# A minibinder for a predicted spore coat protein

The target is a predicted spore coat protein from Eubacteriales, possibly a single domain of it. The site is a largely helical surface of mixed nonpolar, polar and charged residues, facing helices 2 and 3 of a 79-residue minibinder.

Target: MDEKELMQDLLTSEKQVISAYSTGITETSCVNLRNTLVNNFKNAQDVQYKIFDTMRQKGWYPTKDAQATEVQQLKDQSNQMMSSLK

Starting binder: SIEREIDEVFEEFREEFGPDSVLVEALELRRRRARAELRVLAEAGAEPDPAVEEVLEVHVRAFRRELRRIRREIRRRRR

Predicted starting complex, target first:
């Protein structure tokens, strides 16, 4: 696994951790813990962006291909959602 | 101990990728977050919020997975 693959793996797992923070922040009743989770949530988002931006600068994130695929996927999802509203 | 194993992986990581690597920085910050959460949990006492245990569990699983993958790659490169 080269550095590119390691950064992709870190990006994926950081997104997973960010999701857990969001759930924990909304469910915890301890103020001190909530504040700690909120601070760590912000840090994790900053780290996720830094990994993403580094990958873009190095050309490791396929912007053109991913962008086109994402537009088509959003278009397909939108059409499917409109159909299911009936 | 888990802490010593983690220290060994970070030393190998810095040697392989350099101390200024975003990979190294990201993992160090993830480690700091986990430590802060564990400290607050320990200070809170006997019955932590289940939401806290869930976050820590996800955190620990992700961290252990990354450590294993990085160690495997470093060992592969050095063979």
């Amino acid at each position: 696994m080269d550095e590119k693959e390691l950064m992709q793996d870190l990006l994926t797992s950081e997104k997973q951790v960010i999701s857990a923070y969001s759930t924990g922040i909304t469910e915890t009743s301890c103020v001190n813990l909530r504040n700690t989770l909120v601070n760590n949530f912000k840090n994790a988002q900053d780290v996720q962006y830094k990994i993403f931006d580094t990958m873009r600068q190095k050309g490791w994130y396929p912007t053109k291909d991913a962008q086109a695929t994402e537009v088509q996927q959003l278009k397909d999802q939108s059409n499917q959602m409109m159909s299911s509203l009936k | 101990s888990i802490e010593r194993e983690i220290d060994e992986v970070f030393e190998e990581f810095r040697e392989e990728f350099g101390p200024d690597s975003v990979l190294v920085e990201a993992l160090e910050l993830r480690r700091r977050r986990a430590r802060a959460e564990l400290r607050v949990l320990a200070e809170a006492g006997a019955e932590p919020d289940p939401a806290v245990e869930e976050v820590l569990e996800v955190h620990v699983r992700a961290f252990r997975r990354e450590l294993r993958r990085i160690r495997r790659e470093i060992r592969r490169r050095r063979r």

All structures and binding effects here are computed, not measured. Each round makes replacements in the reference, the best design so far. Residues belong to the binder unless identified as the target's.

## Round 1: D49I

Problem: Does D49I, in a loop, reduce the binder's hold on the target?

Solution: Yes, the predicted hold is reduced. D49 hydrogen-bonds to target T28, whereas isoleucine only grazes target L33. Losing that polar link may explain the decline, and D49 stays.

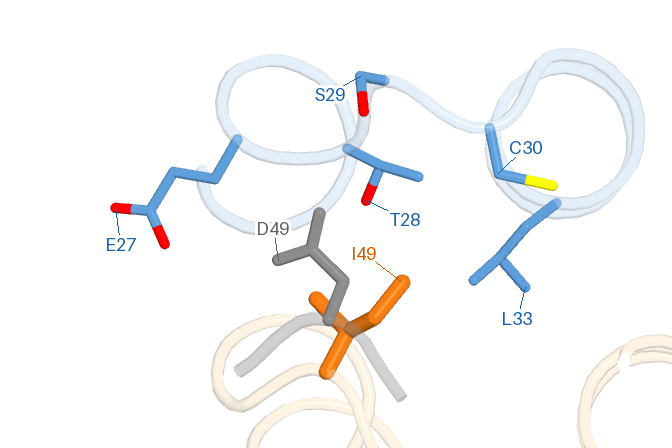
D49I near target T28 and L33, with the old side chain gray, the new one orange and target residues blue. These views use one predicted model apiece and draw its polar contacts as dashes; some don't hold up in repeat predictions, and the text doesn't count them.

## Round 2: V52A and E66K

Problem: Do V52A and E66K, in helix 3, favour binding or disfavour it?

Solution: They are predicted to disfavour it. K66 turns a like-charge encounter with target D9 into a salt bridge but leaves target L10, while the smaller A52 still meets target L33. Poorer packing may outweigh the charge pairing. Neither is kept.

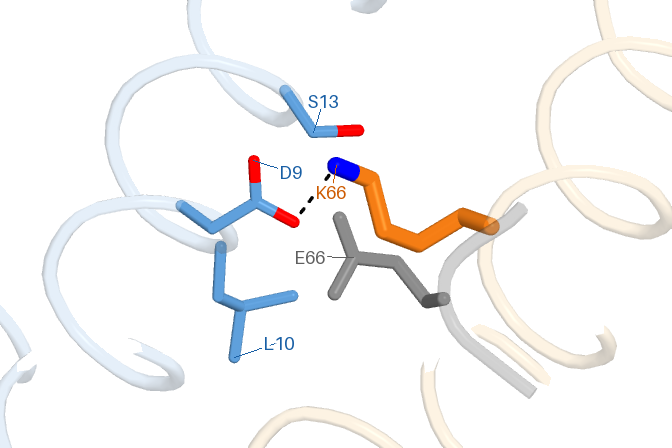
E66K beside target D9, L10 and S13.

## Round 3: V40A and A62E

Problem: Does binding survive V40A in helix 2 and A62E in helix 3 intact?

Solution: Yes, predicted binding is about the same. A40 loses target N32, while the longer E62 gains a hydrogen bond to target S13. The effects may cancel, and the reference stands.

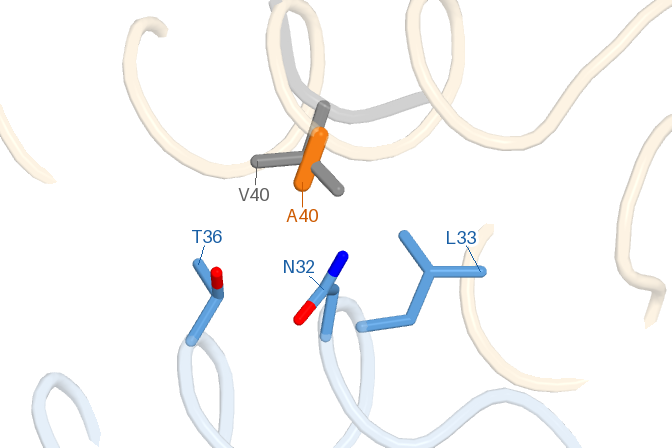
V40A beside target N32, L33 and T36.

## Round 4: E37D and A62H

Problem: Does the E37D, A62H variant retain less affinity than the reference?

Solution: Yes, it is predicted to retain less. E37, in helix 2, hydrogen-bonds to target Y21 and N40, perhaps beyond aspartate's reach. The variant docks differently, with D37 brushing target L6 and L10, and H62 against target V47. Both are dropped.

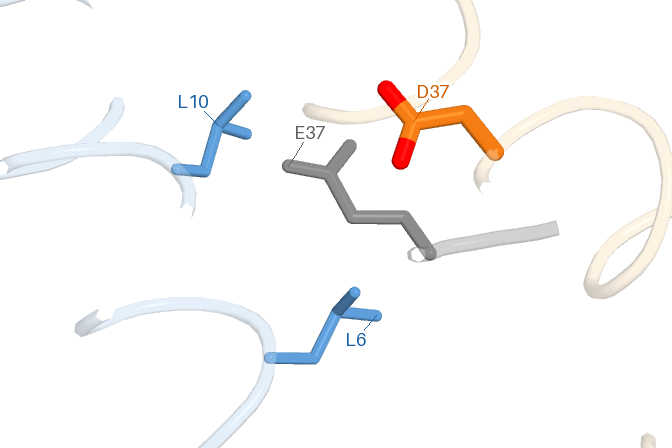
E37D near target L6 and L10, with the old binder laid onto the new pose.

## Round 5: R33N and H59Y

Problem: Do R33N in helix 2 and H59Y in helix 3 loosen the hold?

Solution: Yes, the modelled hold is far weaker. R33 forms a salt bridge with target E14 and hydrogen bonds with target Y21, N40 and N43; H59 also bonds to that tyrosine. Short, neutral asparagine probably cannot sustain this network, though no reliable pose emerges. Neither is kept.

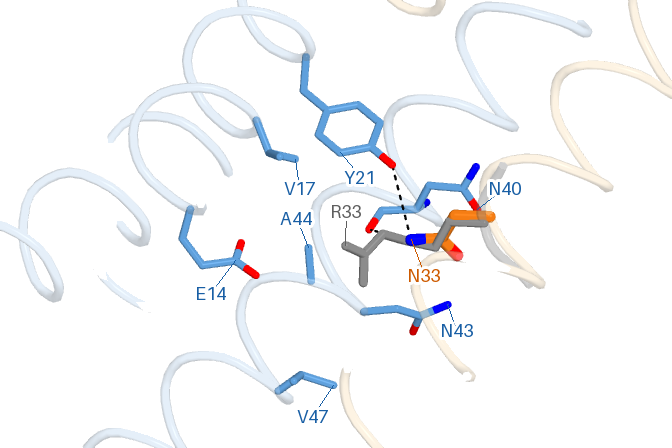
R33N among target E14, Y21, N40 and N43.

## Round 6: H59E and A62E

Problem: Do H59E and A62E favour binding or disfavour it?

Solution: They are predicted to favour it. E59 keeps the hydrogen bond to target Y21 but leaves target V17, which E62 now covers while bonding to target S13. Carboxylates suit both hydroxyl groups, although neither replacement is tested alone. Both enter the reference.

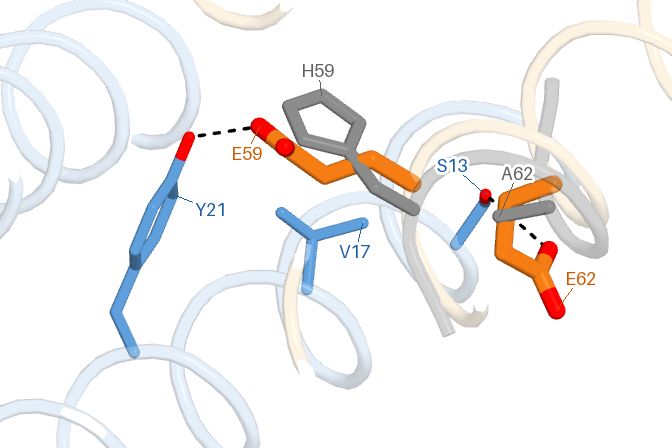
H59E and A62E beside target S13, V17 and Y21.

## Round 7: R33E and E66R

Problem: Does binding survive R33E and E66R intact?

Solution: No, predicted binding weakens sharply. E33 still bonds to target Y21 and N40 but loses target E14, N43 and A44. R66 forms its own salt bridge to target E14, apparently an inadequate substitute. The reference stands.

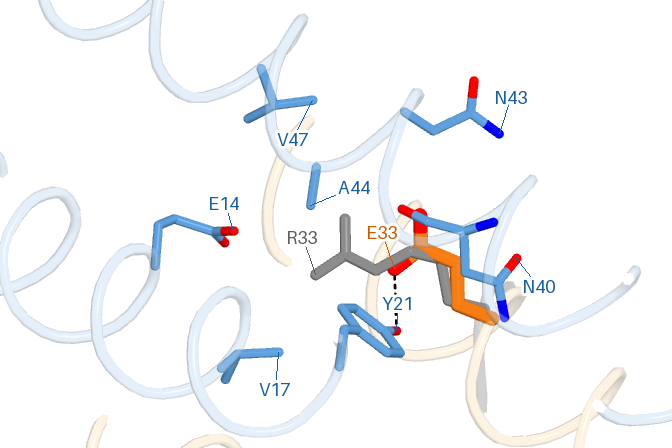
R33E among target E14, Y21, N40 and N43.

## Round 8: R33V and V58Y

Problem: Does the R33V, V58Y variant retain less affinity?

Solution: Yes, far less is predicted. Valine lacks arginine's reach and charge, and tyrosine may crowd target V17 and A20, where V58 of helix 3 rests. Without a dependable pose, both explanations are tentative. Neither replacement is kept.

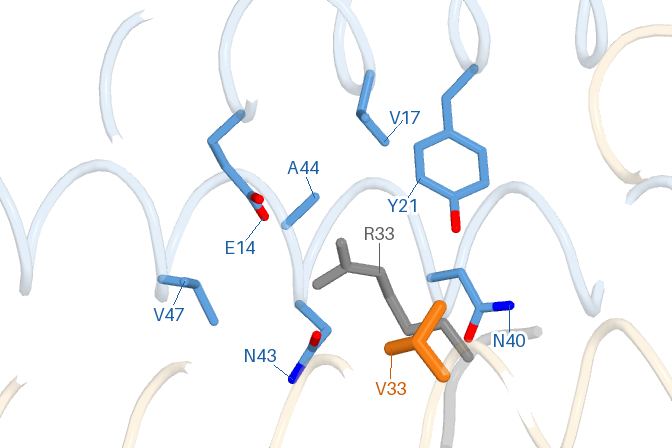
R33V laid onto the earlier pose, near target E14, Y21 and N40.

## Round 9: A51K

Problem: Does A51K, early in helix 3, reduce the hold?

Solution: No, the predicted hold is essentially unaffected. Like alanine, lysine rests against target E27, forming no salt bridge despite their opposite charges. A51 stays.

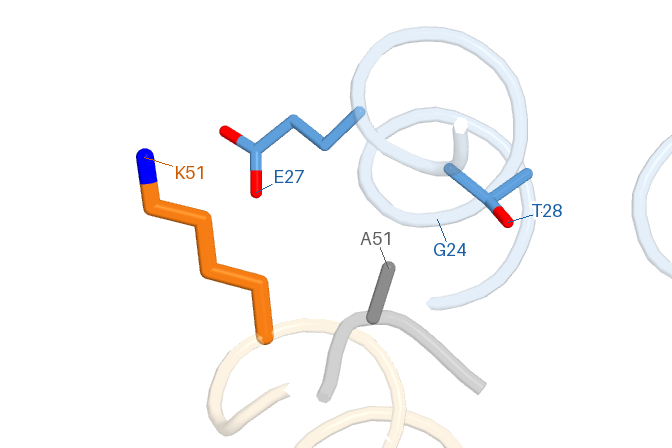
A51K beside target G24, E27 and T28.

## Round 10: R30A and E66Q

Problem: Do R30A in helix 2 and E66Q favour binding or disfavour it?

Solution: They strongly disfavour predicted binding. Alanine cannot reproduce R30's salt bridge to target E14 or hydrogen bond to target S13. That seems likelier to matter than neutralising E66 near target D9, but the variant cannot be placed reliably. Both are dropped.

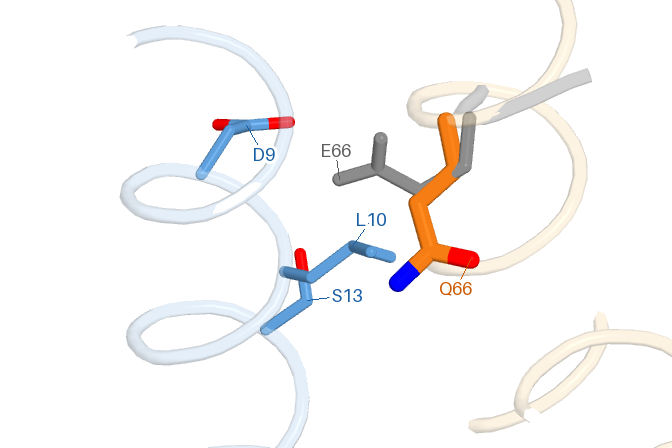
E66Q beside target D9, L10 and S13.

## Round 11: R33Y

Problem: Does binding survive R33Y intact?

Solution: No, modelled binding weakens greatly, and no convincing pose remains. This lone replacement shows that R33 itself matters, probably because a rigid, neutral ring cannot pair with target E14 while reaching target N40 and N43. R33 stays.

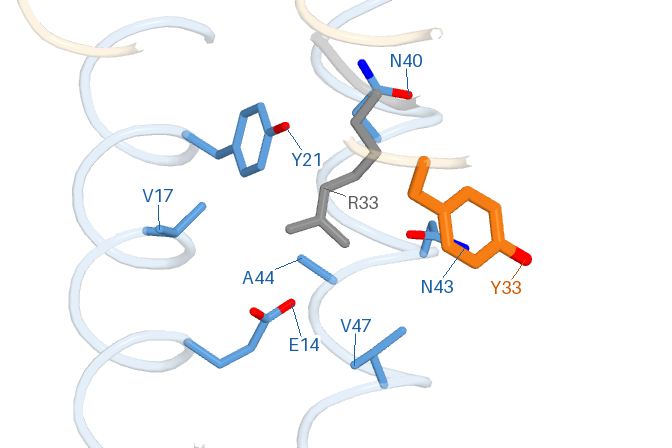
R33Y laid onto the earlier pose, near target E14, N40 and N43.

## Round 12: V40H and D49Y

Problem: Does the V40H, D49Y variant retain less affinity?

Solution: No, computed affinity is about the same. H40 gives up target N32 but hydrogen-bonds to target T36. Y49 trades the bond to target T28 for packing against target C30 and L33. These exchanges may balance, and the reference stands.

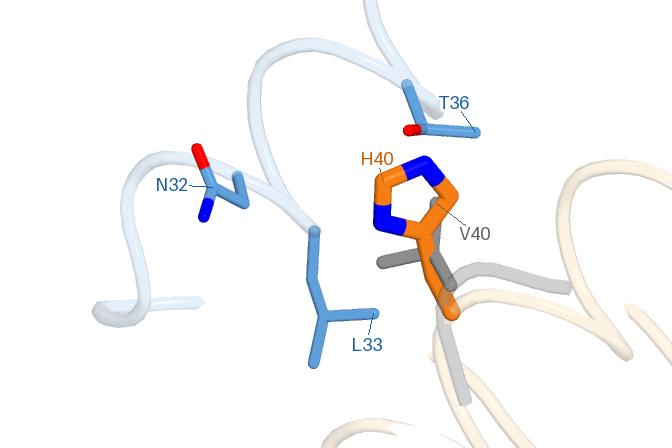
V40H beside target N32, L33 and T36.

## Round 13: R33L and R65A

Problem: Do R33L and, in helix 3, R65A reduce the hold?

Solution: Yes, the predicted hold falls steeply. The arginines form salt bridges with target E14 and D9 respectively, which nonpolar side chains cannot do. The pose is uncertain, as is R65A's share of the loss. Neither is kept.

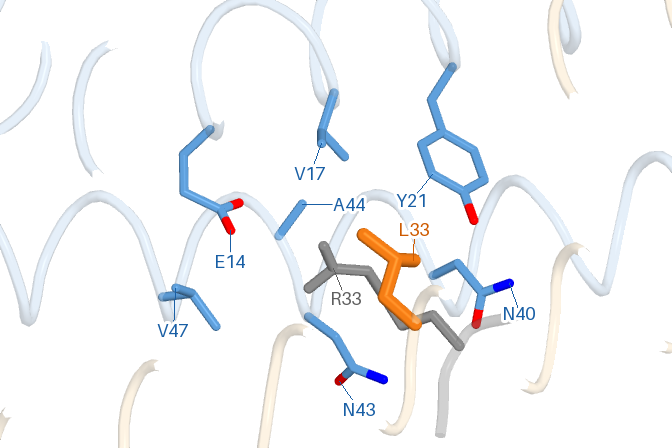
R33L among target E14, Y21, N40 and N43.

## Round 14: R33W and D49V

Problem: Do R33W and D49V favour binding or disfavour it?

Solution: They are predicted to disfavour it heavily, leaving no trustworthy pose. Tryptophan removes the charge facing target E14, and valine removes the hydrogen-bond partner of target T28. Nonpolar surface apparently cannot compensate, and both are dropped.

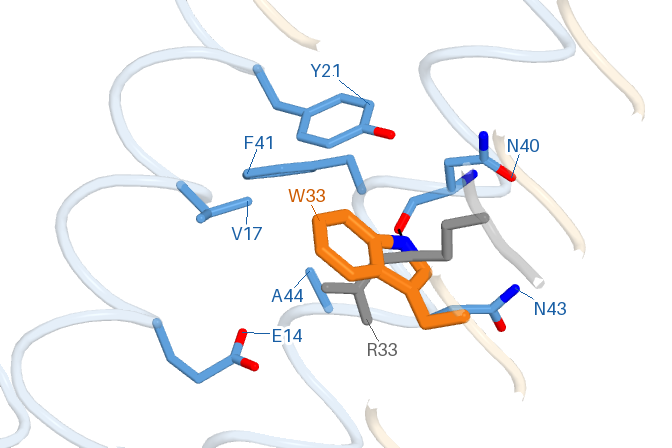
R33W among target E14, Y21, N40 and F41.

## Round 15: V40E and E73Y

Problem: Does binding survive V40E and, late in helix 3, E73Y intact?

Solution: Yes, and predicted binding improves. Y73 gives up a hydrogen bond to the backbone of target M1 but lies across target M1, D2 and L6. E40 keeps valine's contacts with target L33 and T36. The ring's broader packing may help, though the credit belongs to the pair. Both enter the reference.

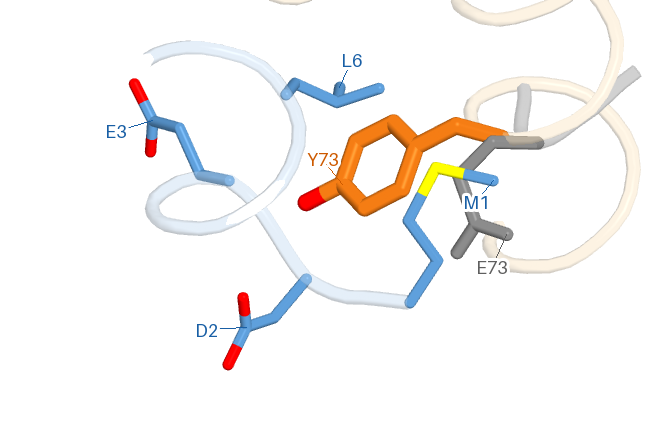
E73Y beside target M1, D2 and L6.

## Round 16: E37I

Problem: Does the E37I variant retain less affinity?

Solution: No, it is predicted to hold more. Isoleucine forfeits hydrogen bonds to target Y21 and N40 but nestles against target Y21 and L37, and V55 now reaches that leucine too. Nonpolar packing appears worth more here than those bonds. E37I enters the reference.

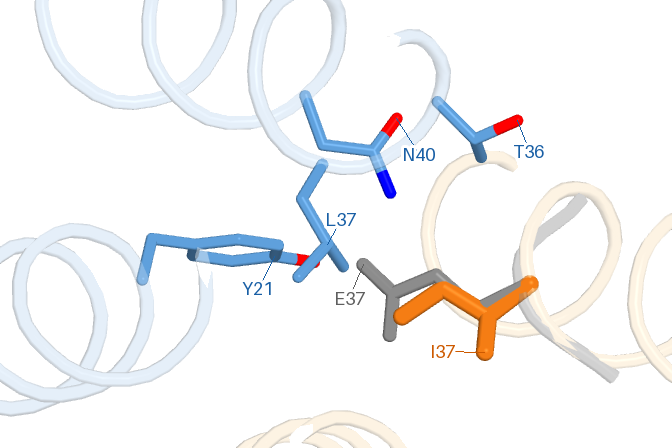
E37I beside target Y21, L37 and N40.

## Round 17: E54R

Problem: Does E54R, in helix 3, reduce the hold?

Solution: No, the expected hold is much the same. Neither side chain touches the target consistently, which probably explains why reversing the charge matters little. E54 stays.

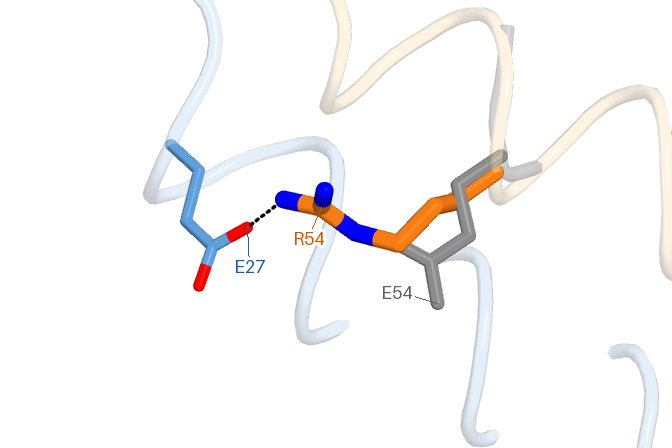
E54R near target E27.

## The final design

The best design carries E37I, V40E, H59E, A62E and E73Y. It is predicted to bind far better than the starting binder, with a confidently modelled interface.

Final binder: SIEREIDEVFEEFREEFGPDSVLVEALELRRRRARAILRELAEAGAEPDPAVEEVLEVEVREFRRELRRIRRYIRRRRR

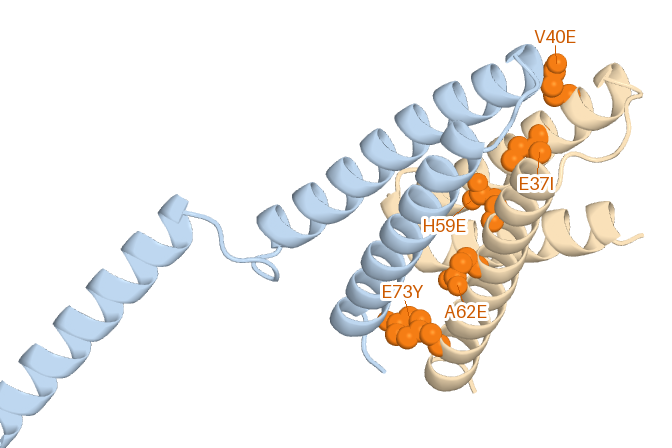
The final complex, with the target pale blue, the binder pale orange and side chains that differ from the start as orange spheres.

## What this target wants

Above all, the predictions favour arginine at binder position 33, long and charged enough to link target E14, N40 and N43. Every variant lacking it fares far worse. R30, which also pairs with target E14, looks important too, though it is replaced only alongside E66.

Around these arginines, the predictions favour nonpolar I37 against target Y21 and L37, glutamates at 59 and 62 facing the hydroxyls of target Y21 and S13, and aromatic Y73 over the target's N-terminus, in combination with E40. Binder positions 40, 51 and 54 appear tolerant.

They argue against removing either arginine, putting isoleucine at 49, or combining E37D with A62H. They also caution against trusting a new salt bridge: both variants with a positive residue at 66 gain one, yet with their accompanying replacements are predicted to bind worse.